# Changes to a minibinder against carboxylesterase 2

The target is carboxylesterase 2 from Gammaproteobacteria.

Target sequence: MSEALEYITVDTAENPTHAVIWLHGLGADCHDFEGLVPQLGLANKAVRFVFPNAPIRPVTVNGGMQMRAWYDILEMSLDRKVDMDNIHESTAQIEAIIESLQEQGIASERTVMAGFSQGGVIAYQVALFGQYPLAGVMALSTYLADSESVPLAAESINRHVPILIHHGSFDPVVAPTLAGRARARLDEQGFSTEYQVYDMPHSVCPEQVGDIARWLAQRIV

Starting binder, the first parent: RRLRISFFKFLFAGAEYVYDHDDDTLYIYNYKPWTKTYYIRAAYYDDDIDAYHLELLYRERVKD

In silico complex, binder last:
Amino acid sequence: MSEALEYITVDTAENPTHAVIWLHGLGADCHDFEGLVPQLGLANKAVRFVFPNAPIRPVTVNGGMQMRAWYDILEMSLDRKVDMDNIHESTAQIEAIIESLQEQGIASERTVMAGFSQGGVIAYQVALFGQYPLAGVMALSTYLADSESVPLAAESINRHVPILIHHGSFDPVVAPTLAGRARARLDEQGFSTEYQVYDMPHSVCPEQVGDIARWLAQRIV
Amino acid sequence: RRLRISFFKFLFAGAEYVYDHDDDTLYIYNYKPWTKTYYIRAAYYDDDIDAYHLELLYRERVKD
């Protein structure tokens, strides 16, 4: 049984009707994207942002260093070898947060999964293999852990989920081709994707923030 | 024991790295402009767990 994750919340208004669960990248923490919320223009919407901390775990690719990680990275190849058991554990931990939000009156259908880098891999896993219908998926500078396992949309509880894919054109951490492969595979399987590349590295840029704000407003009805 | 400094430059590109020989600790100063937040992290060998550890020491949001 997986341990409950700690997290922080930021509400844009009282009595939130919608939630966004936003997963940080390798080595960061729950505060990494917290400061972005005021820039998203959601003051007229009642949204609970949830920023979980990944558990501290050893990361193989540089000597087993203990850091916040959703999963271990076993090799740093282009197609990265990752620990799928860790991914399954992290997915279950995020689903426990979705369950908790439902108990608080926020249905999973009004919850957006968002993630940056390693956190985006988990956001994909929750949407594609999880048990809860979602309002949207925001996959930032990230990749699919196993493209071949992506289900047909017609067979998915999230068959109609909007999927936003953003990436930097010269990202040296997560090659841009990985975002392109994710989009292609998701399209092939029948999922609805929106894809944008920005002139940036492994980062977030001001134009992108505006586009995120607009996309989120469309999900939060 | 091995501290892979190049891995940190990979994770926190553009950060400032200061090694303190007295503490045997690498301090990582990282500014993220999209959240306007400074971070100070420490990477050090923790004898209690017999492993390197990455710890957040401080963060501050910079006023506009």
């Amino acid at each position: 049984m997986s341990e409950a994750l700690e997290y922080i919340t930021v509400d844009t208004a009282e009595n939130p009707t919608h939630a966004v669960i936003w997963l940080h990248g390798l080595g960061a923490d729950c505060h990494d994207f917290e400061g972005l919320v005021p820039q998203l223009g959601l003051a007229n919407k009642a949204v609970r942002f949830v920023f979980p901390n990944a558990p501290i775990r050893p990361v193989t690719v540089n000597g087993g260093m203990q850091m916040r990680a959703w999963y271990d990275i076993l090799e740093m190849s282009l197609d990265r070898k990752v620990d799928m058991d860790n991914i399954h554990e992290s997915t279950a931990q995020i689903e426990a947060i979705i369950e908790s939000l439902q108990e608080q009156g926020i249905a999973s259908e009004r919850t957006v999964m968002a993630g940056f880098s390693q956190g985006g891999v988990i956001a994909y896993q929750v949407a594609l293999f999880g048990q809860y219908p979602l309002a949207g998926v925001m996959a930032l500078s990230t990749y699919l852990a196993d493209s071949e396992s992506v289900p047909l949309a017609a067979e998915s509880i999230n068959r109609h989920v909007p999927i936003l894919i953003h990436h930097g054109s010269f990202d040296p951490v997560v090659a841009p081709t990985l975002a392109g492969r994710a989009r292609a595979r998701l399209d092939e399987q029948g999922f609805s994707t929106e894809y944008q590349v920005y002139d940036m590295p492994h980062s977030v840029c001001p134009e992108q923030v505006g586009d995120i704000a607009r996309w989120l407003a469309q999900r939060i009805v | 024991r091995r501290l892979r400094i190049s891995f940190f430059k990979f994770l926190f590109a553009g950060a400032e790295y200061v090694y303190d020989h007295d503490d045997d600790t690498l301090y990582i100063y990282n500014y993220k402009p999209w959240t306007k937040t400074y971070y100070i992290r420490a990477a050090y060998y923790d004898d209690d767990i017999d492993a390197y550890h990455l710890e957040l020491l401080y963060r501050e949001r910079v006023k506009d």

Every structure here, and every gain, loss or neutral effect, is computed rather than measured.

1. Q: What does I49L do in a binder loop? A: It is predicted to be neutral, and the parent stays. Leucine rests against target Gln66 as isoleucine does, so this contact seems indifferent to where the side chain branches.

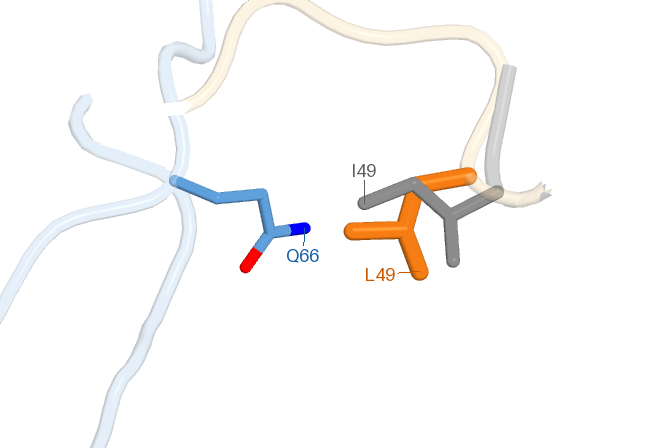
I49L beside target Gln66, with the old side chain gray, the new one orange and the target blue. Throughout, dashed lines are the polar contacts of just the one model drawn; the text follows the consensus of the predictions, so the two can differ.

2. Q: How does F10W/W34Y/Y52I fare, spanning helix 1, a loop and strand 4? A: It ranks far worse and is dropped. In the parent, Phe10 meets target Pro172 and Val173, Trp34 meets target Leu36, Ser203 and Val204, and Tyr52 meets target Met65. The mutant cannot be placed reliably, so the loss cannot be traced to any one contact.

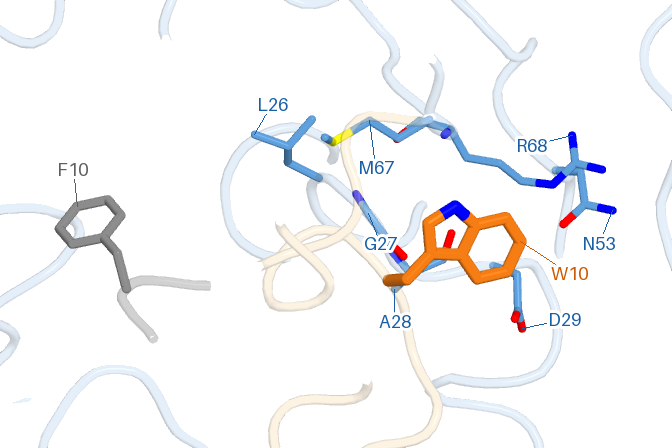
F10W overlaid on the parent's pose, near target Leu26, Asp29 and Met67.

3. Q: What follows from F8L/K32N/L54M, in helix 1 and strands 2 and 4? A: The set is predicted to be deleterious and is not kept. Uncharged asparagine cannot reproduce binder Lys32's salt bridge to target Asp32, while the other changes alter side chains lying against target Met65 and Met67. Any of these could matter, and the mutant's placement is uncertain.

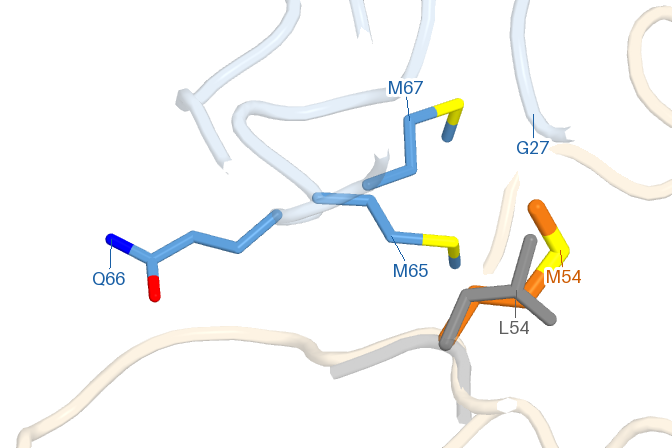
L54M with target Gly27, Met65, Gln66 and Met67.

4. Q: What happens when F8W enlarges a ring on helix 1? A: Predicted affinity is about the same, so the parent stays. Tryptophan keeps the contact with target Met65 and also reaches Met67, while binder Tyr39 loses its hydrogen bond to the target His31 backbone. The larger ring appears to fit without net benefit.

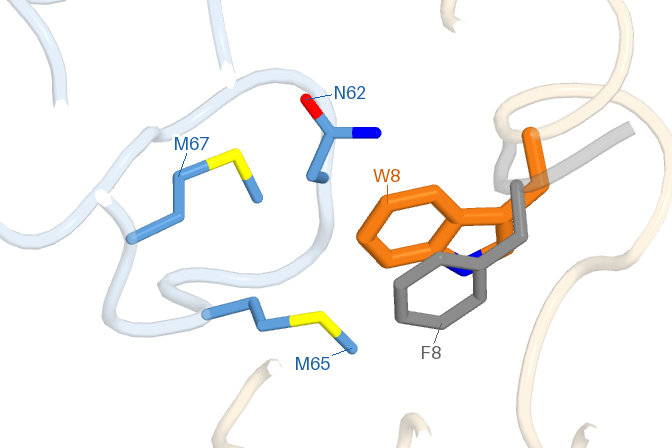
F8W with target Asn62, Met65 and Met67.

5. Q: What comes of T35S, which removes a methyl group from a binder loop? A: It is expected to enhance affinity greatly, and this mutant becomes the parent. Serine stays against target Phe33 and Gly35, gives up Leu36, and hydrogen-bonds to the target Asp32 backbone. Binder Trp34 and Tyr39 also gain bonds to that backbone, although binder Arg59 loses its salt bridge to target Glu34. Shedding the methyl may let the loop settle where its polar groups find partners.

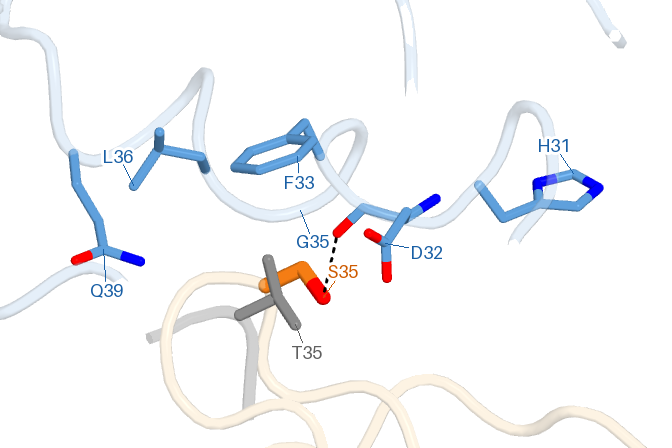
T35S with target Asp32, Phe33, Gly35 and Leu36.

6. Q: How does A43E, on strand 3, compare with the new parent? A: It is predicted to destabilize the complex strongly and is discarded. Both side chains touch target Met65, but glutamate brings a charge to a nonpolar neighbor, probably losing hydration without compensation. Binder Leu54 also loses contact with that methionine.

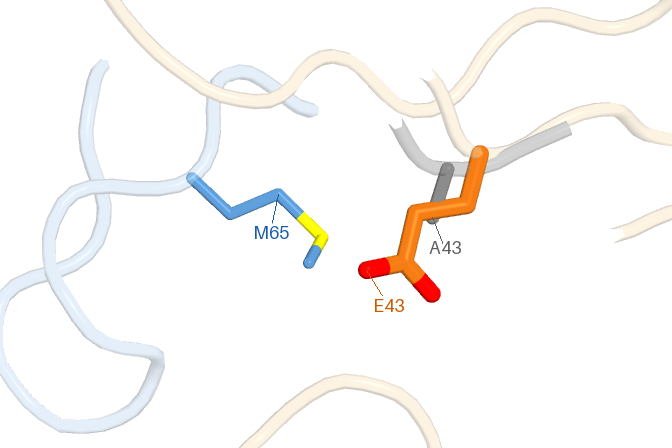
A43E beside target Met65.

7. Q: What is the effect of W34V/S35F/Y52V, in the loop and strand 4? A: The mutant is far inferior by the score and is set aside. No dependable arrangement emerges for it. Valine and phenylalanine side chains cannot supply the hydrogen bonds that binder Trp34 and Ser35 donate to the target Asp32 backbone, though losing the binder Tyr52 ring may contribute too.

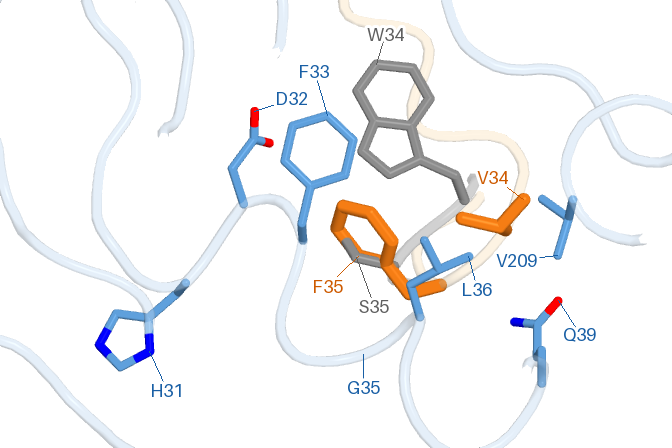
W34V/S35F with target Asp32, Phe33, Leu36 and Gln39.

8. Q: What does L11V do on helix 1? A: It is expected to reduce affinity sharply, so leucine stays. In the parent, Leu11 lies against target Leu26 and Met67, whereas the mutant has no trustworthy placement. Valine may be too short to reach these nonpolar partners, and its branching near the backbone is less suited to a helix.

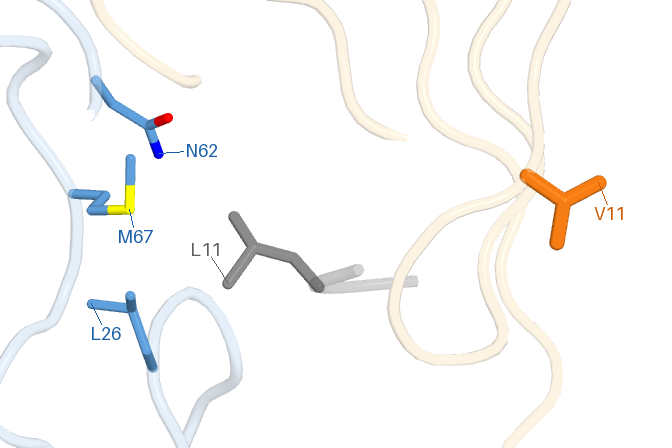
L11V overlaid on the parent's pose, with target Leu26, Asn62 and Met67.

9. Q: Where does F7M/S35T/Y52R rank, with changes in helix 1, the loop and strand 4? A: It ranks far worse, and the parent stands. The mutant's position is unresolved, but restoring threonine undoes the favorable change of mutant 5. Replacing binder Phe7 beside target Val61 and Asn62, or bringing a charge toward target Met65, could add to the cost.

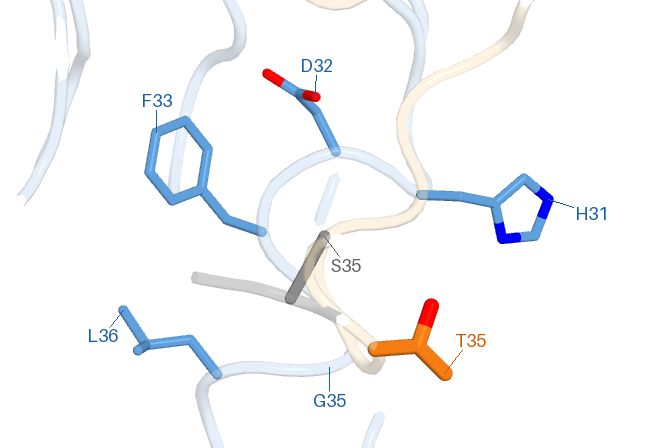
S35T overlaid on the parent's pose, with target Asp32, Phe33 and Gly35.

10. Q: What does Y39F/R59E/R61L do on strands 3 and 4? A: It is predicted to destabilize the complex and is dropped. Binder Phe39 lacks the hydroxyl that bonds to the backbone of target His31 and Asp32. Binder Glu59 loses arginine's hydrogen bond to target His31 and sits near the like charge of target Glu34, while binder Leu61 forfeits a salt bridge to that glutamate. Each is a plausible cost, but none is tested alone.

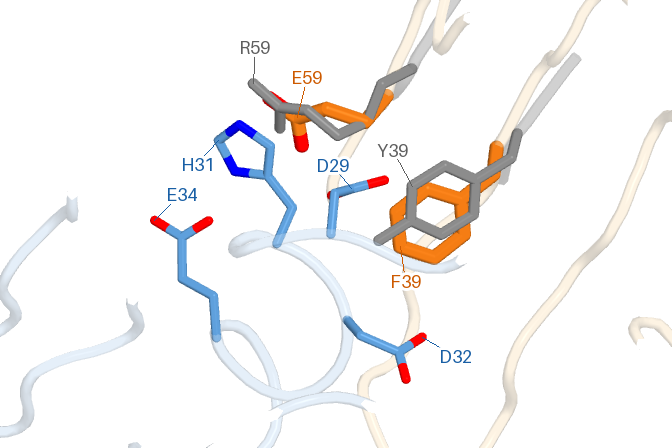
Y39F/R59E with target Asp29, His31, Asp32 and Glu34.

11. Q: How does K32R/S35L/R59Y fare, across strand 2, the loop and strand 4? A: It is inferior by the score and is not kept. Binder Arg32 preserves the salt bridge to target Asp32, but binder Leu35 and Trp34 make no hydrogen bond to that residue's backbone. Binder Tyr59 touches target His31 without arginine's hydrogen bond. The missing polar contacts may explain the decline.

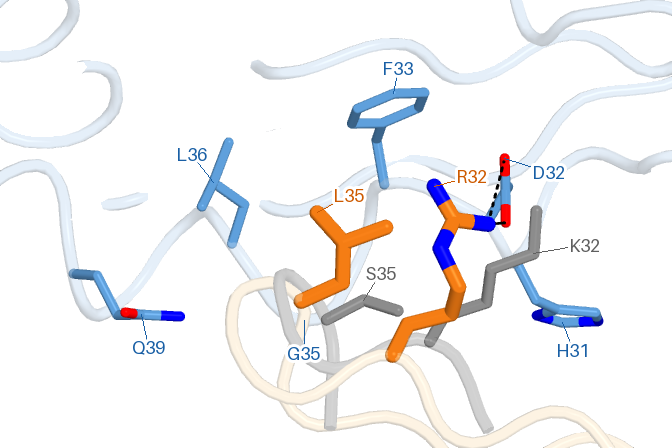
K32R/S35L with target His31, Asp32, Phe33 and Leu36.

12. Q: What happens with the loop change W34L alone? A: It is predicted to be strongly deleterious, so tryptophan stays. The parent's indole lies against target Phe33, Ser203 and Val204 and hydrogen-bonds to the target Asp32 backbone. Leucine offers neither that broad surface nor the donor, a likely explanation, although the mutant's placement is unreliable.

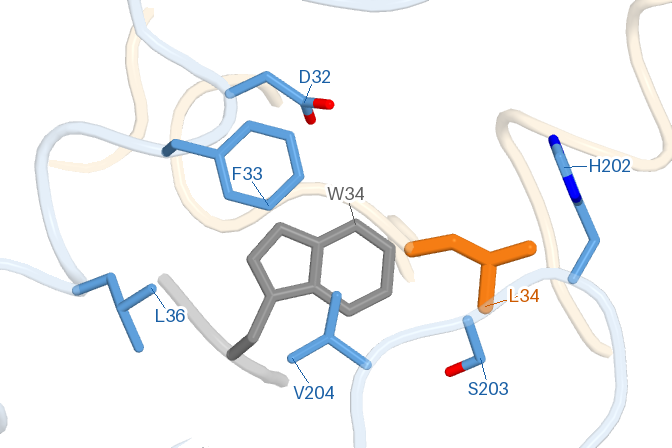
W34L overlaid on the parent's pose, with target Asp32, Phe33, Ser203 and Val204.

13. Q: What does Y52H do on strand 4? A: It ranks about level with the parent, which is retained. Histidine keeps both the contact with target Met65 and the hydrogen bond to target Gln66. That bond joins backbone to backbone, and a smaller ring apparently serves against the methionine.

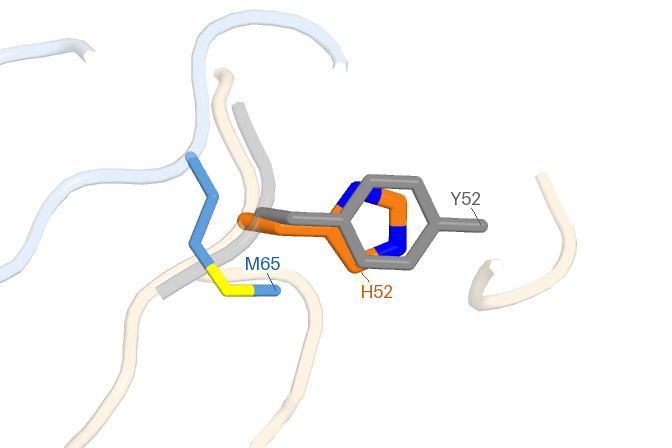
Y52H beside target Met65.

14. Q: What follows when K32D reverses a charge on strand 2? A: The change is expected to reduce affinity greatly and is discarded. The salt bridge to target Asp32 disappears, and the new aspartate hydrogen-bonds to target Ser203. The binder shifts, its Trp34 leaving target Asp32 and Phe33 for Phe170 and Met200. Repulsion between the aspartates may drive this move.

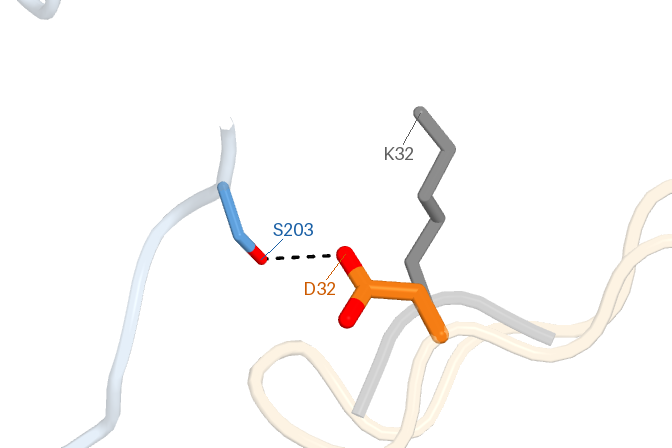
K32D beside target Ser203, with the parent overlaid on the new pose.

15. Q: How does F8W/S35V/R59N compare, altering helix 1, the loop and strand 4? A: It ranks far worse and is dropped. No reliable complex is available to explain why. Since F8W is neutral in the starting binder, suspicion falls on the others: valine lacks the hydroxyl that bonds to the target Asp32 backbone, and asparagine may fall short of target His31.

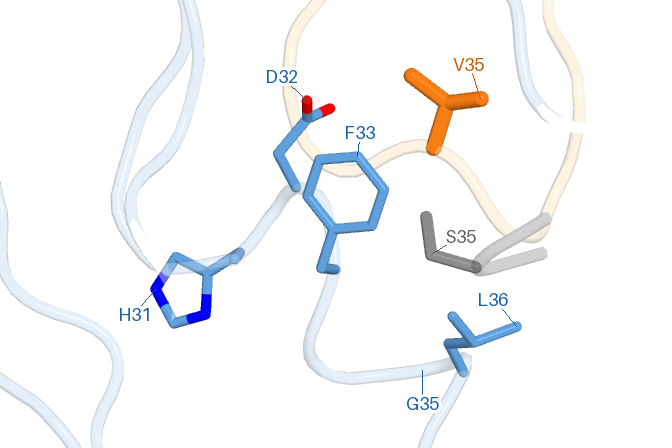
S35V overlaid on the parent's pose, with target Asp32, Phe33 and Gly35.

16. Q: What comes of A13P/H21E/L56V, in loops and strand 4? A: The set is predicted to be beneficial, and this mutant becomes the parent. Binder Pro13 newly grazes target Val173 and His202, binder position 21 still has no lasting contact, and binder Val56 only brushes target Asp29, as leucine does. Elsewhere, binder Tyr39 trades its hydrogen bond to the target His31 backbone for one to target Asp29. Proline might stiffen its loop, but the contacts single out no cause.

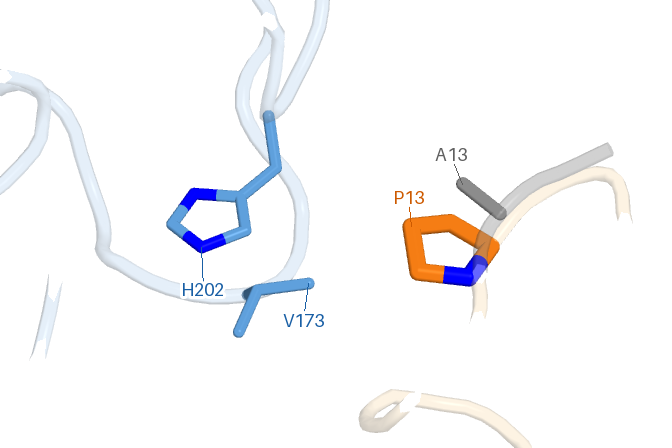
A13P with target Val173 and His202.

17. Q: What does F7T do on helix 1? A: It is predicted to be neutral, leaving the parent in place. Threonine no longer touches target Gly63, but still rests against target Asn62 and bonds to it through the binder backbone. The ring therefore seems dispensable here.

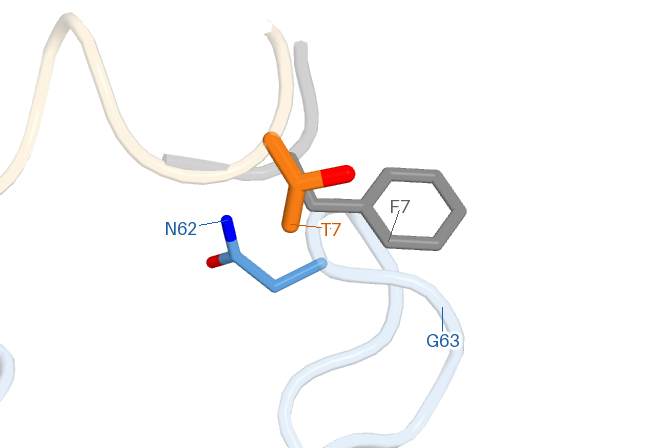
F7T with target Asn62 and Gly63.

18. Q: How does A43V/Y52I/R61Q fare on strands 3 and 4? A: By the score it is far inferior, and it is not kept. Binder Val43 and Ile52 still meet target Met65, but binder Gln61 loses the salt bridge to target Glu34. Helix 1 also loses its hydrogen bond to target Asn62 and its contacts with target Gly63 and Met67. The lost charge, crowding by the branched side chains, or both could be responsible.

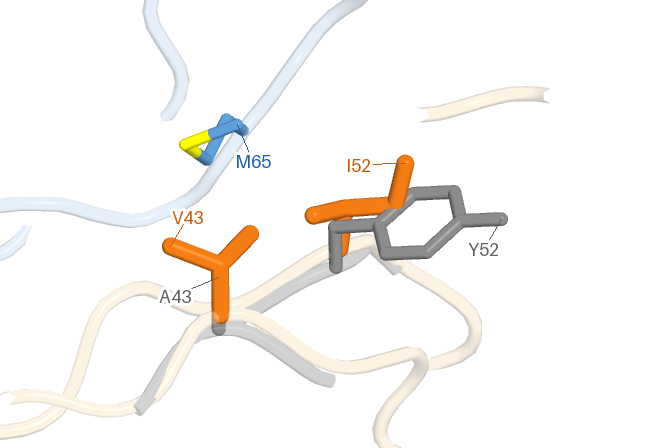
A43V/Y52I beside target Met65.

The best design overall is mutant 16, which carries A13P/H21E/T35S/L56V and ranks far better than the starting binder.

Final sequence: RRLRISFFKFLFPGAEYVYDEDDDTLYIYNYKPWSKTYYIRAAYYDDDIDAYHLEVLYRERVKD

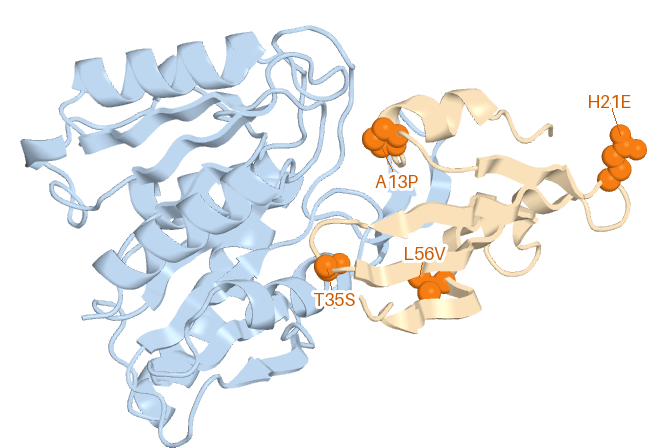
The final complex, with the target pale blue, the binder pale orange and side chains that differ from the start as orange spheres.

What does this target want from a binder? Around target Asp32, the predictions favor a positive side chain at binder position 32, tryptophan at 34 and a small hydrogen-bonding serine at 35. Against target Leu26, Met65 and Met67, they favor leucine at binder position 11 and alanine over glutamate at 43, with binder residues 52 and 54 bonding backbone to backbone with target Gln66. Combined changes suggest, less firmly, keeping binder Tyr39, Arg59 and Arg61 for the target stretch from Asp29 to Glu34, and a ring at binder position 52.

The predictions tolerate F7T, F8W, I49L and Y52H individually. They disfavor an acidic side chain facing target Asp32 or Met65, the smaller replacements tried for binder Leu11 and Trp34, and extra bulk at binder position 35.